Biochemist: The target is a CENP-V/GFA domain-containing protein from Gammaproteobacteria: MNRVAQCACKNVEVSVKGDHVRHIACHCDYCQRMSGSVATLCAVYKEEDFLSATGDTTVYELPKWPGAKKYFCSSCGSTVHWVNPVAFPGMHMIAGGCFADPDFPAPDTVTQTKYRQPWCPEFEGADHYEGYSGK

The starting nanobody is: QVKLEESGGGLVQAGRSLRLSCAASEHLTSLWTMGWFRQAPGKERESVAVINWEFDATSYADSVKGRFTISRDNAKKTLYLQMNSLKPEDTAVYYCAALRNWFRPDFSWGQGTQVTVSS

Here is the predicted structure of the unmutated complex.
């Protein structure tokens, strides 16, 4: 089963195969600023399941993360996908909202809930962590 | 903050092996990623080997692939680095690192253990 994620203007398109390993909603203050929203949604795929990326992206190399790269659309600025070999070795991450599919599975993991705004509804059916993952 | 204590460094002849250990103050399953970094004199700290517990995934620097193996013992709260076929270029202070946050680089570091490889 293939899935397609796109930036807002649809110039950038990413194709993946099969199911994600994890779908994460992180509420930390860094992730809120990164997304400009209540959380960052991160769909984690094995690198072997990342099929293709097309369209014109600009690469932002995260200076405190060796080898980490964030790809955003050169035209509309949407962040679509990224890699981080230290935090997510062997994985390719897709912005969960870029699937724009009401049937895309909900986050299964929610982290840093101590930063969640009180007016933001909680994700149902997920494992919730007040702080770091695994707790 | 998790406390990390490295051991197992020392002076060793090229071609020989060492195993480094890193004792953690808490269960490894409460951490997202752990790894080994190293810093040679006059150089910046570099990633050597990392392991993500959740995905059972690893990554190695190209210079150590096939020679070094990262592993863990959850019951002992200990991370290992098996270093085989050591070269003088592997001489460095080796640091154990742990990370809880998946997106913010809030690393916890050990104090380091010296590895010196003589030719």
């Amino acid at each position: 089963m293939n899935r397609v994620a796109q930036c807002a203007c649809k110039n950038v398109e990413v194709s993946v195969k099969g199911d994600h390993v994890r779908h994460i909603a992180c509420h930390c203050d860094y992730c809120q600023r990164m997304s400009g929203s209540v959380a960052t949604l991160c769909a984690v795929y094995k690198e072997e399941d990342f099929l293709s990326a097309t369209g014109d992206t600009t690469v932002y190399e995260l200076p405190k993360w060796p080898g980490a790269k964030k790809y955003f659309c050169s035209s509309c600025g949407s962040t679509v996908h990224w890699v981080n070999p230290v935090a997510f070795p062997g994985m390719h991450m897709i912005a969960g909202g870029c699937f724009a599919d009401p049937d895309f599975p909900a986050p299964d993991t929610v982290t840093q809930t101590k930063y969640r705004q009180p007016w933001c509804p909680e994700f149902e059916g997920a494992d919730h962590y007040e702080g770091y993952s695994g707790k | 903050q998790v406390k990390l204590e490295e051991s197992g460094g020392g002076l060793v002849q090229a071609g020989r092996s060492l195993r480094l250990s890193c004792a953690a103050s808490e269960h490894l399953t409460s951490l997202w990623t752990m790894g080994w970094f190293r810093q040679a004199p006059g150089k910046e700290r570099e990633s050597v080997a990392v392991i993500n517990w959740e995905f059972d995934a690893t990554s190695y620097a190209d210079s150590v692939k096939g020679r070094f193996t990262i592993s863990r013992d959850n019951a002992k709260k200990t991370l290992y680095l098996q270093m085989n076929s050591l070269k003088p270029e592997d001489t460095a202070v080796y640091y154990c690192a742990a990370l809880r946050n998946w997106f913010r680089p809030d690393f916890s570091w050990g104090q380091g253990t010296q590895v010196t490889v003589s030719s």

Structural biologist: Every structure and outcome here is a model's prediction rather than a laboratory measurement.

Biochemist: Numbering each chain sequentially, what does the binder edit S30V do?

Structural biologist: S30, in CDR1, has no steady target contact. Predicted affinity is essentially unchanged, so serine stays. Valine only grazes target K135, probably too little to matter.

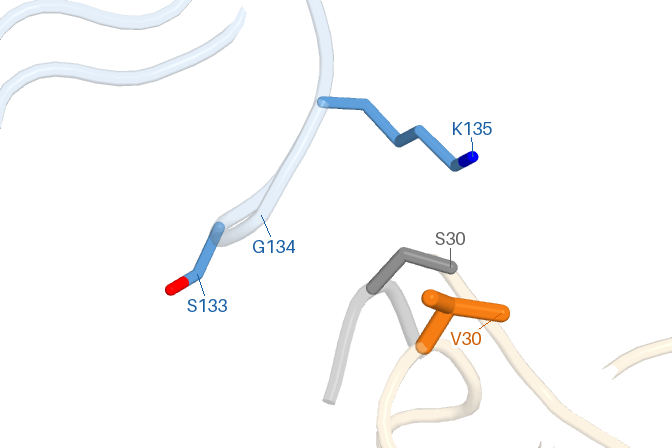
S30V near target S133, G134 and K135, with the old side chain gray, the new one orange and target residues blue. Only one of the repeated predictions is pictured each time, with dashes for its possible hydrogen bonds; only those that persist from model to model count as bonds in the text.

Biochemist: And F103H, in CDR3?

Structural biologist: F103 rests against target I24, C26, C31, C42 and F88. The edit is predicted to strengthen binding, giving the best design so far. Histidine instead meets target C28, Q112 and Y132, hydrogen-bonding to the tyrosine. Its smaller, polar ring may suit these more polar neighbors.

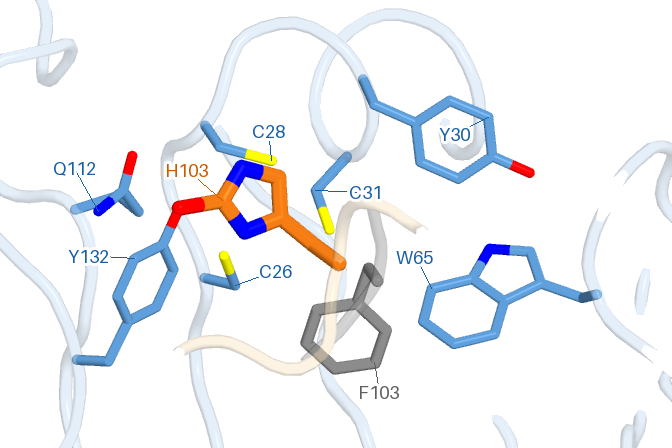
F103H with target C26, C28, Q112 and Y132.

Biochemist: What about W32M/R100W on top of that?

Structural biologist: In CDR1, W32 lies against target A87 and F88 and hydrogen-bonds to the A87 backbone; CDR3's R100 brushes target K135. The pair comes out far behind the best design so far in the prediction and is dropped. The binder shifts, with methionine against target Y132 and the new tryptophan just reaching it. Methionine's side chain cannot donate that hydrogen bond, a possible cause.

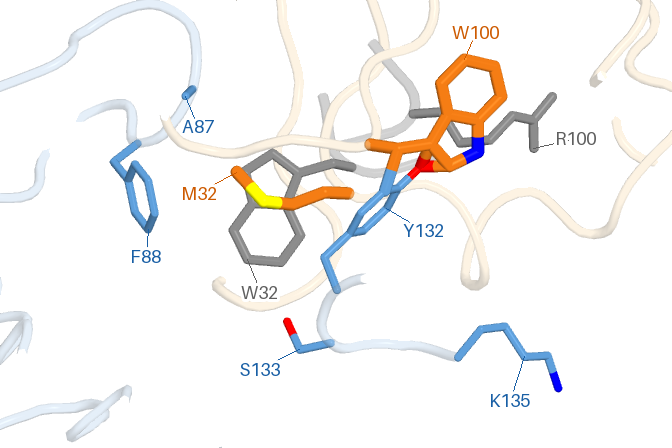
W32M/R100W with target A87, F88, Y132 and K135.

Biochemist: How does N101D fare?

Structural biologist: N101, in CDR3, leans on target Y132. The prediction is about level, so asparagine remains. Aspartate keeps that contact, suggesting that shape matters more than charge here.

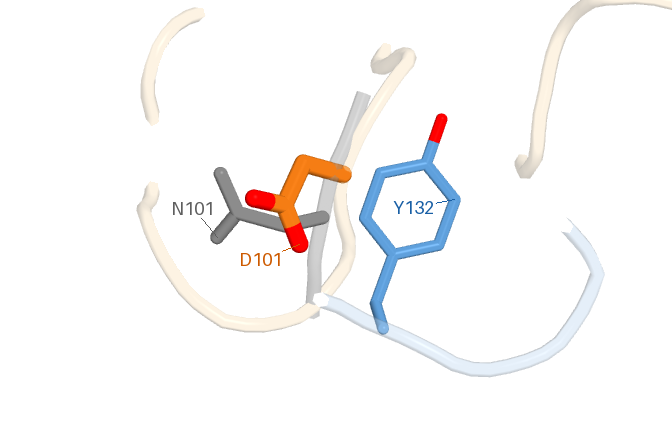
N101D beside target Y132.

Biochemist: And W32I/N52M?

Structural biologist: W32 holds target A87 and F88, while CDR2's N52 touches target P89. Predicted affinity decreases, and neither edit is kept. In a shifted pose, isoleucine retains only F88, and methionine reaches target F88, P89 and M91. That added nonpolar contact apparently cannot offset losing tryptophan's hydrogen bond and the hold of binder T33 and V50 on target V86.

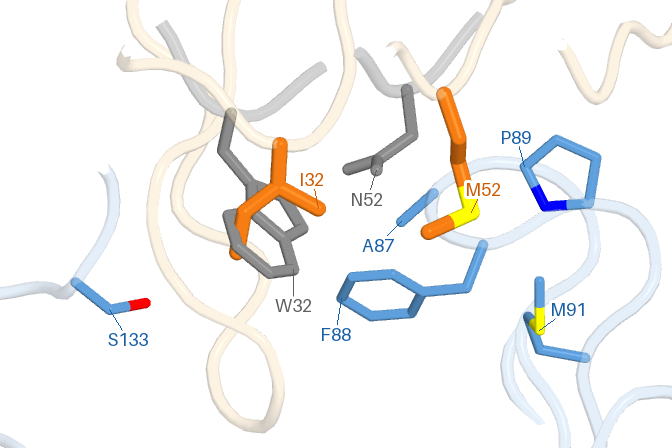
W32I/N52M with target A87, F88, P89 and M91.

Biochemist: What happens with A57G/W102P?

Structural biologist: A57, in CDR2, touches target P89; W102, in CDR3, sits against target I24, C26 and F88. This variant is expected to be a stronger binder and becomes the best design so far. Glycine skims target P89 and M91, proline meets target Y132, and binder L99 gains target A87. Proline may stiffen its loop and glycine may ease a close approach, but neither can be credited alone.

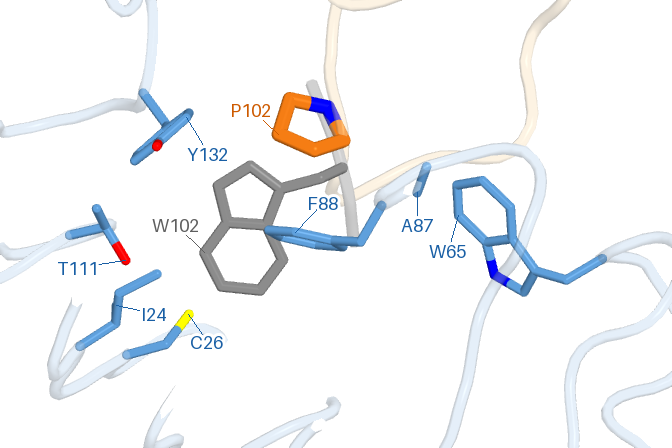
W102P with target I24, C26, F88 and Y132.

Biochemist: From there, N52E/P105L?

Structural biologist: N52 contacts target P89, and CDR3's P105 contacts target K64 and W65. The variant is far less likely to bind, by the model, and is discarded. Both replacements keep those partners, but binder T58 loses its backbone hydrogen bond to target G90, and other CDR2 contacts go. The new charge or a looser CDR3 might disturb the fit.

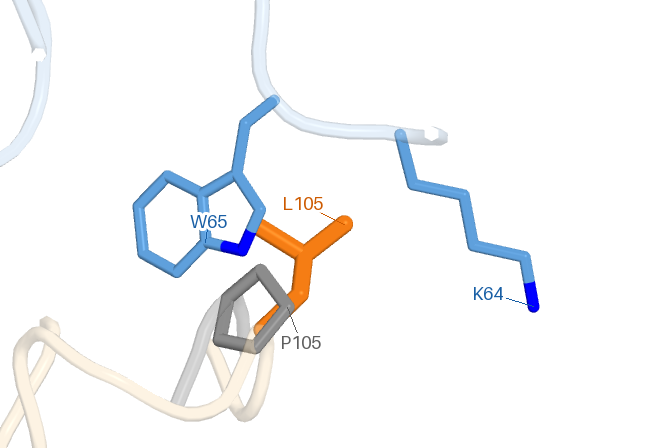
P105L beside target K64 and W65.

Biochemist: What of P102R/F107V?

Structural biologist: P102 touches target Y132, and F107, also in CDR3, lies against target P66 and V86. Predicted affinity decreases sharply, so both stay as they were. Arginine reaches target F88, T111 and Y132, hydrogen-bonding to T111, but valine finds no lasting partner. Losing phenylalanine's reach or proline's rigidity may outweigh the gains.

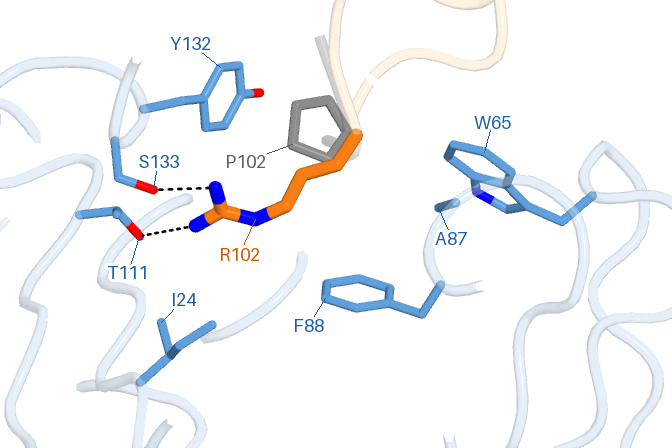
P102R with target F88, T111 and Y132.

Biochemist: And E54V/G57N, both in CDR2?

Structural biologist: E54 forms a salt bridge with target R22; G57 lightly touches target P89 and M91. The pair is predicted to weaken binding greatly and is set aside. Valine meets target S133 and bonds to R22 only through backbone, while asparagine contacts M91 and hydrogen-bonds to the P89 backbone. Binder T58 and S59 lose their hydrogen bonds to target G90 and P85, which plausibly compounds the missing salt bridge.

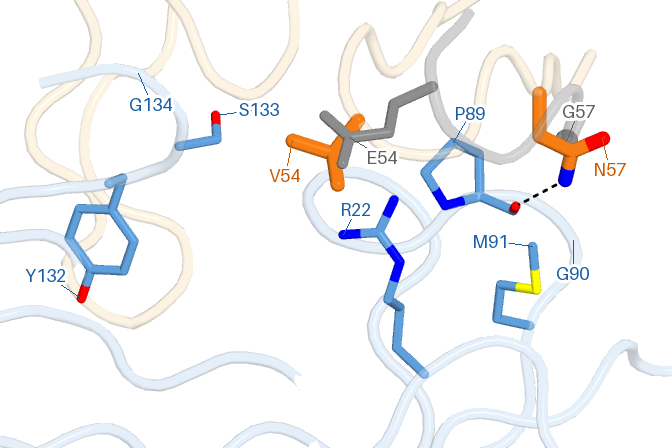
E54V/G57N with target R22, P89, M91 and S133.

Biochemist: What does E54Q do by itself?

Structural biologist: Again E54 starts paired with target R22. This is expected to be a weaker binder, so glutamate stays. Glutamine hydrogen-bonds to target S133 instead. Because it is similar in size but neutral, the charge pairing seems valuable.

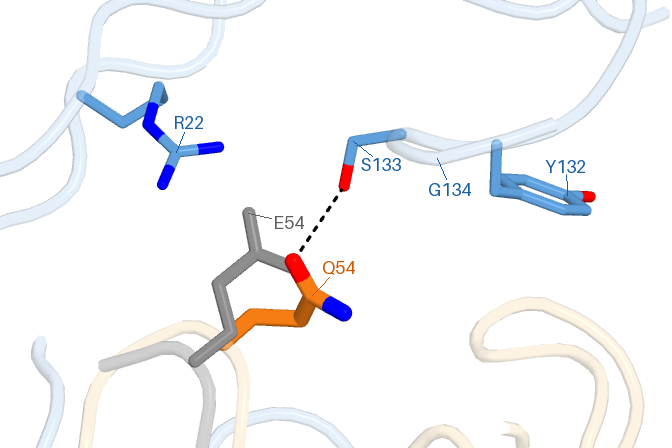
E54Q with target R22 and S133.

Biochemist: How about T33I/F55Y?

Structural biologist: CDR1's T33 hydrogen-bonds to the target's V86 backbone and touches its A87 and P89. CDR2's F55 nestles among target V21, R22, F88 and M91. The variant falls far behind in the prediction and is not kept. Isoleucine retains threonine's neighbors without the hydrogen bond, and tyrosine keeps only M91. Removing a useful hydroxyl and adding one at a largely nonpolar patch could both hurt.

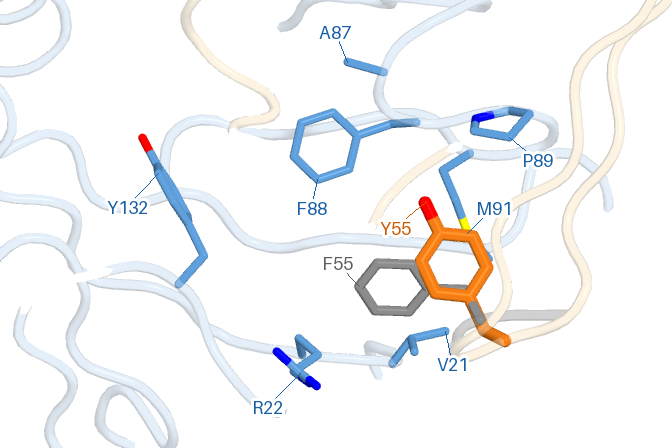
F55Y with target V21, R22, F88 and M91.

Biochemist: And W32V alone?

Structural biologist: W32 covers target A87 and F88, bonding to the A87 backbone. Predicted affinity decreases steeply, so tryptophan remains. Valine contacts target Y132 instead, and binder T33, T58 and S59 lose hydrogen bonds to the target backbone. The large indole probably helps seat both CDR1 and CDR2, consistent with the earlier rounds at this position.

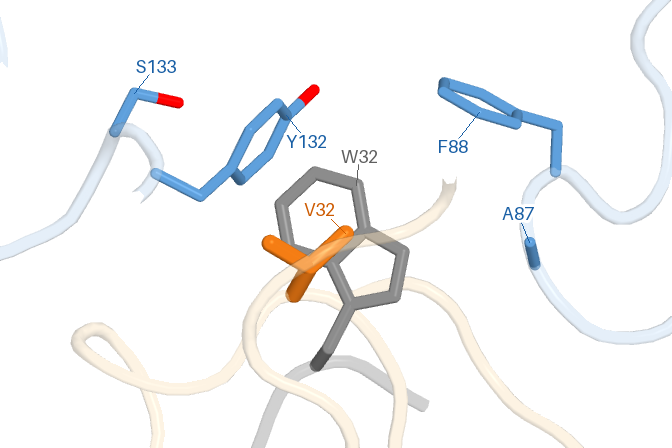
W32V with target A87, F88 and Y132.

Biochemist: What comes of L99P/N101S?

Structural biologist: In CDR3, L99 touches target W65 and A87, while N101 now just brushes W65. By the model, this variant is much less likely to bind, and it is dropped. Proline keeps only W65. Serine hydrogen-bonds to target Y132, but binder H103 loses that tyrosine and target Q112. Proline may distort the loop, though the edits are not separated.

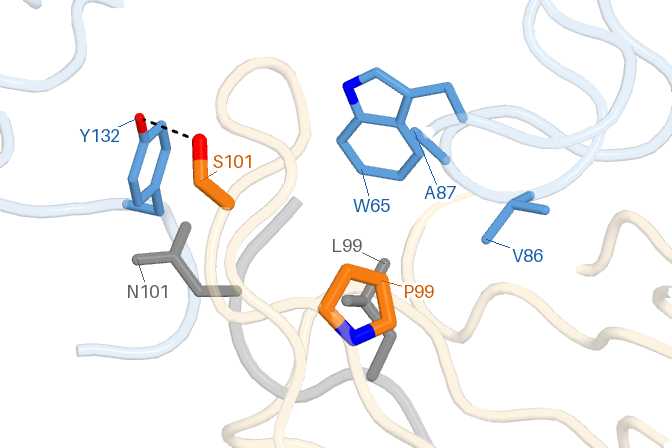
L99P/N101S with target W65, A87 and Y132.

Biochemist: And F107E?

Structural biologist: F107 rests on target P66 and V86. The edit is predicted to weaken binding severely and is rejected. The model cannot place this variant reliably, so its contacts are unknown. A carboxylate presumably suits that nonpolar patch poorly.

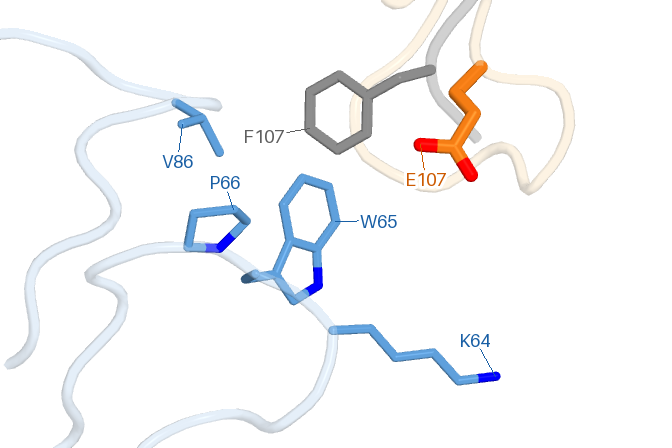
F107E laid onto the earlier design's pose, with target W65, P66 and V86.

Biochemist: What about G57F?

Structural biologist: G57 only skims target P89 and M91. The variant is expected to be a far weaker binder, so glycine stays. The ring meets target P89 and G90, but binder T58 and S59 lose their hydrogen bonds, as in the round containing G57N. Bulk here probably pries the chains apart.

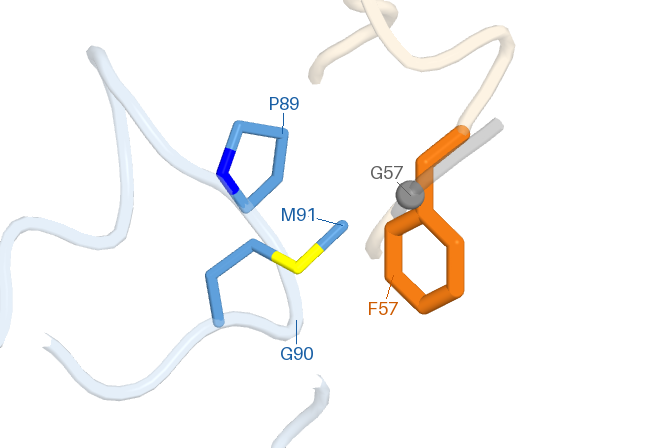
G57F with target P89, G90 and M91.

Biochemist: How does W53M/F55L do?

Structural biologist: W53, in CDR2, has no stable target partner; F55 contacts target V21, R22, F88 and M91. The pair comes out ahead in the prediction, becoming the best design so far. Methionine also lacks a steady partner, and leucine keeps all but V21. The contacts do not explain the gain, and either edit could be responsible.

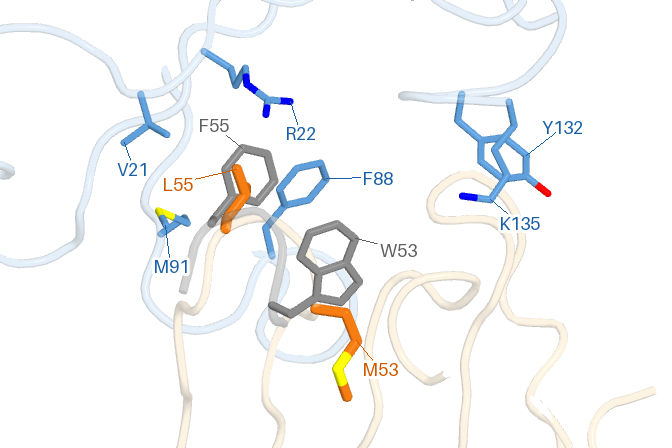
W53M/F55L with target V21, R22, F88 and M91.

Biochemist: And N52R/F107Y?

Structural biologist: N52 touches target P89, and F107 touches target V86. Predicted affinity decreases greatly, so neither edit is carried forward. Arginine keeps P89, but tyrosine has no steady contact, and the binder shifts, pulling its T33 off target V86, A87 and P89. Arginine's bulk or tyrosine's hydroxyl may be hard to accommodate.

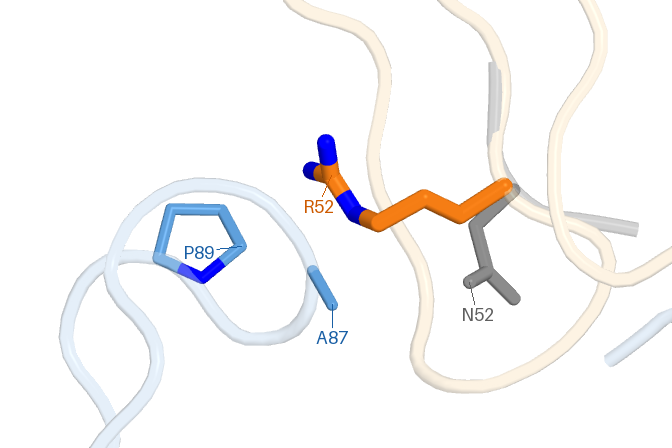
N52R with target A87 and P89, the old binder laid onto the new pose.

Biochemist: Which design is best overall?

Structural biologist: The one carrying W53M/F55L/A57G/W102P/F103H, which comes out far ahead of the start in the prediction and has a confidently modelled interface: QVKLEESGGGLVQAGRSLRLSCAASEHLTSLWTMGWFRQAPGKERESVAVINMELDGTSYADSVKGRFTISRDNAKKTLYLQMNSLKPEDTAVYYCAALRNPHRPDFSWGQGTQVTVSS

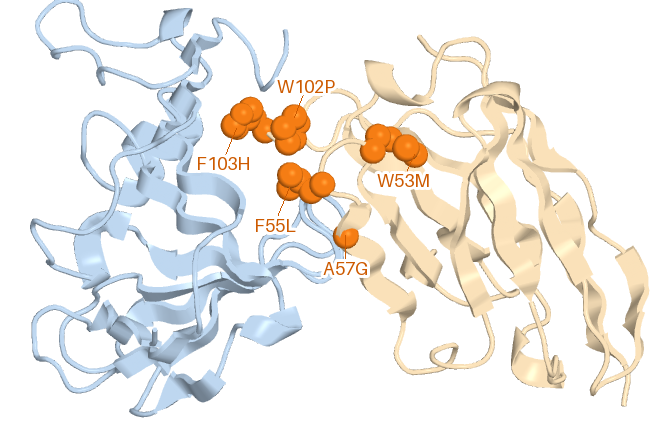
The final complex, with the target pale blue, the binder pale orange and side chains that differ from the start as orange spheres.

Biochemist: So what does this target want from a binder?

Structural biologist: The predictions favor a close fit to the target loop from P85 to G90, whose backbone hydrogen-bonds with binder W32, T33, T58 and S59. That means tryptophan at 32, a small hydroxyl side chain at 33 and minimal bulk at 57. They also favor a negative charge at 54 for target R22, and nonpolar side chains at 50, 55, 99 and 107 against target W65 and the stretch from V86 to M91. In CDR3, they prefer histidine to phenylalanine at 103, near target Q112, and accommodate prolines at 102 and 105, against target Y132 and W65 respectively.

They disfavor shrinking binder W32, neutralizing E54, putting a large residue at 57 or placing glutamate at 107. Every variant replacing binder N52 also falls behind in the prediction, though always alongside another edit, so that warning is less certain.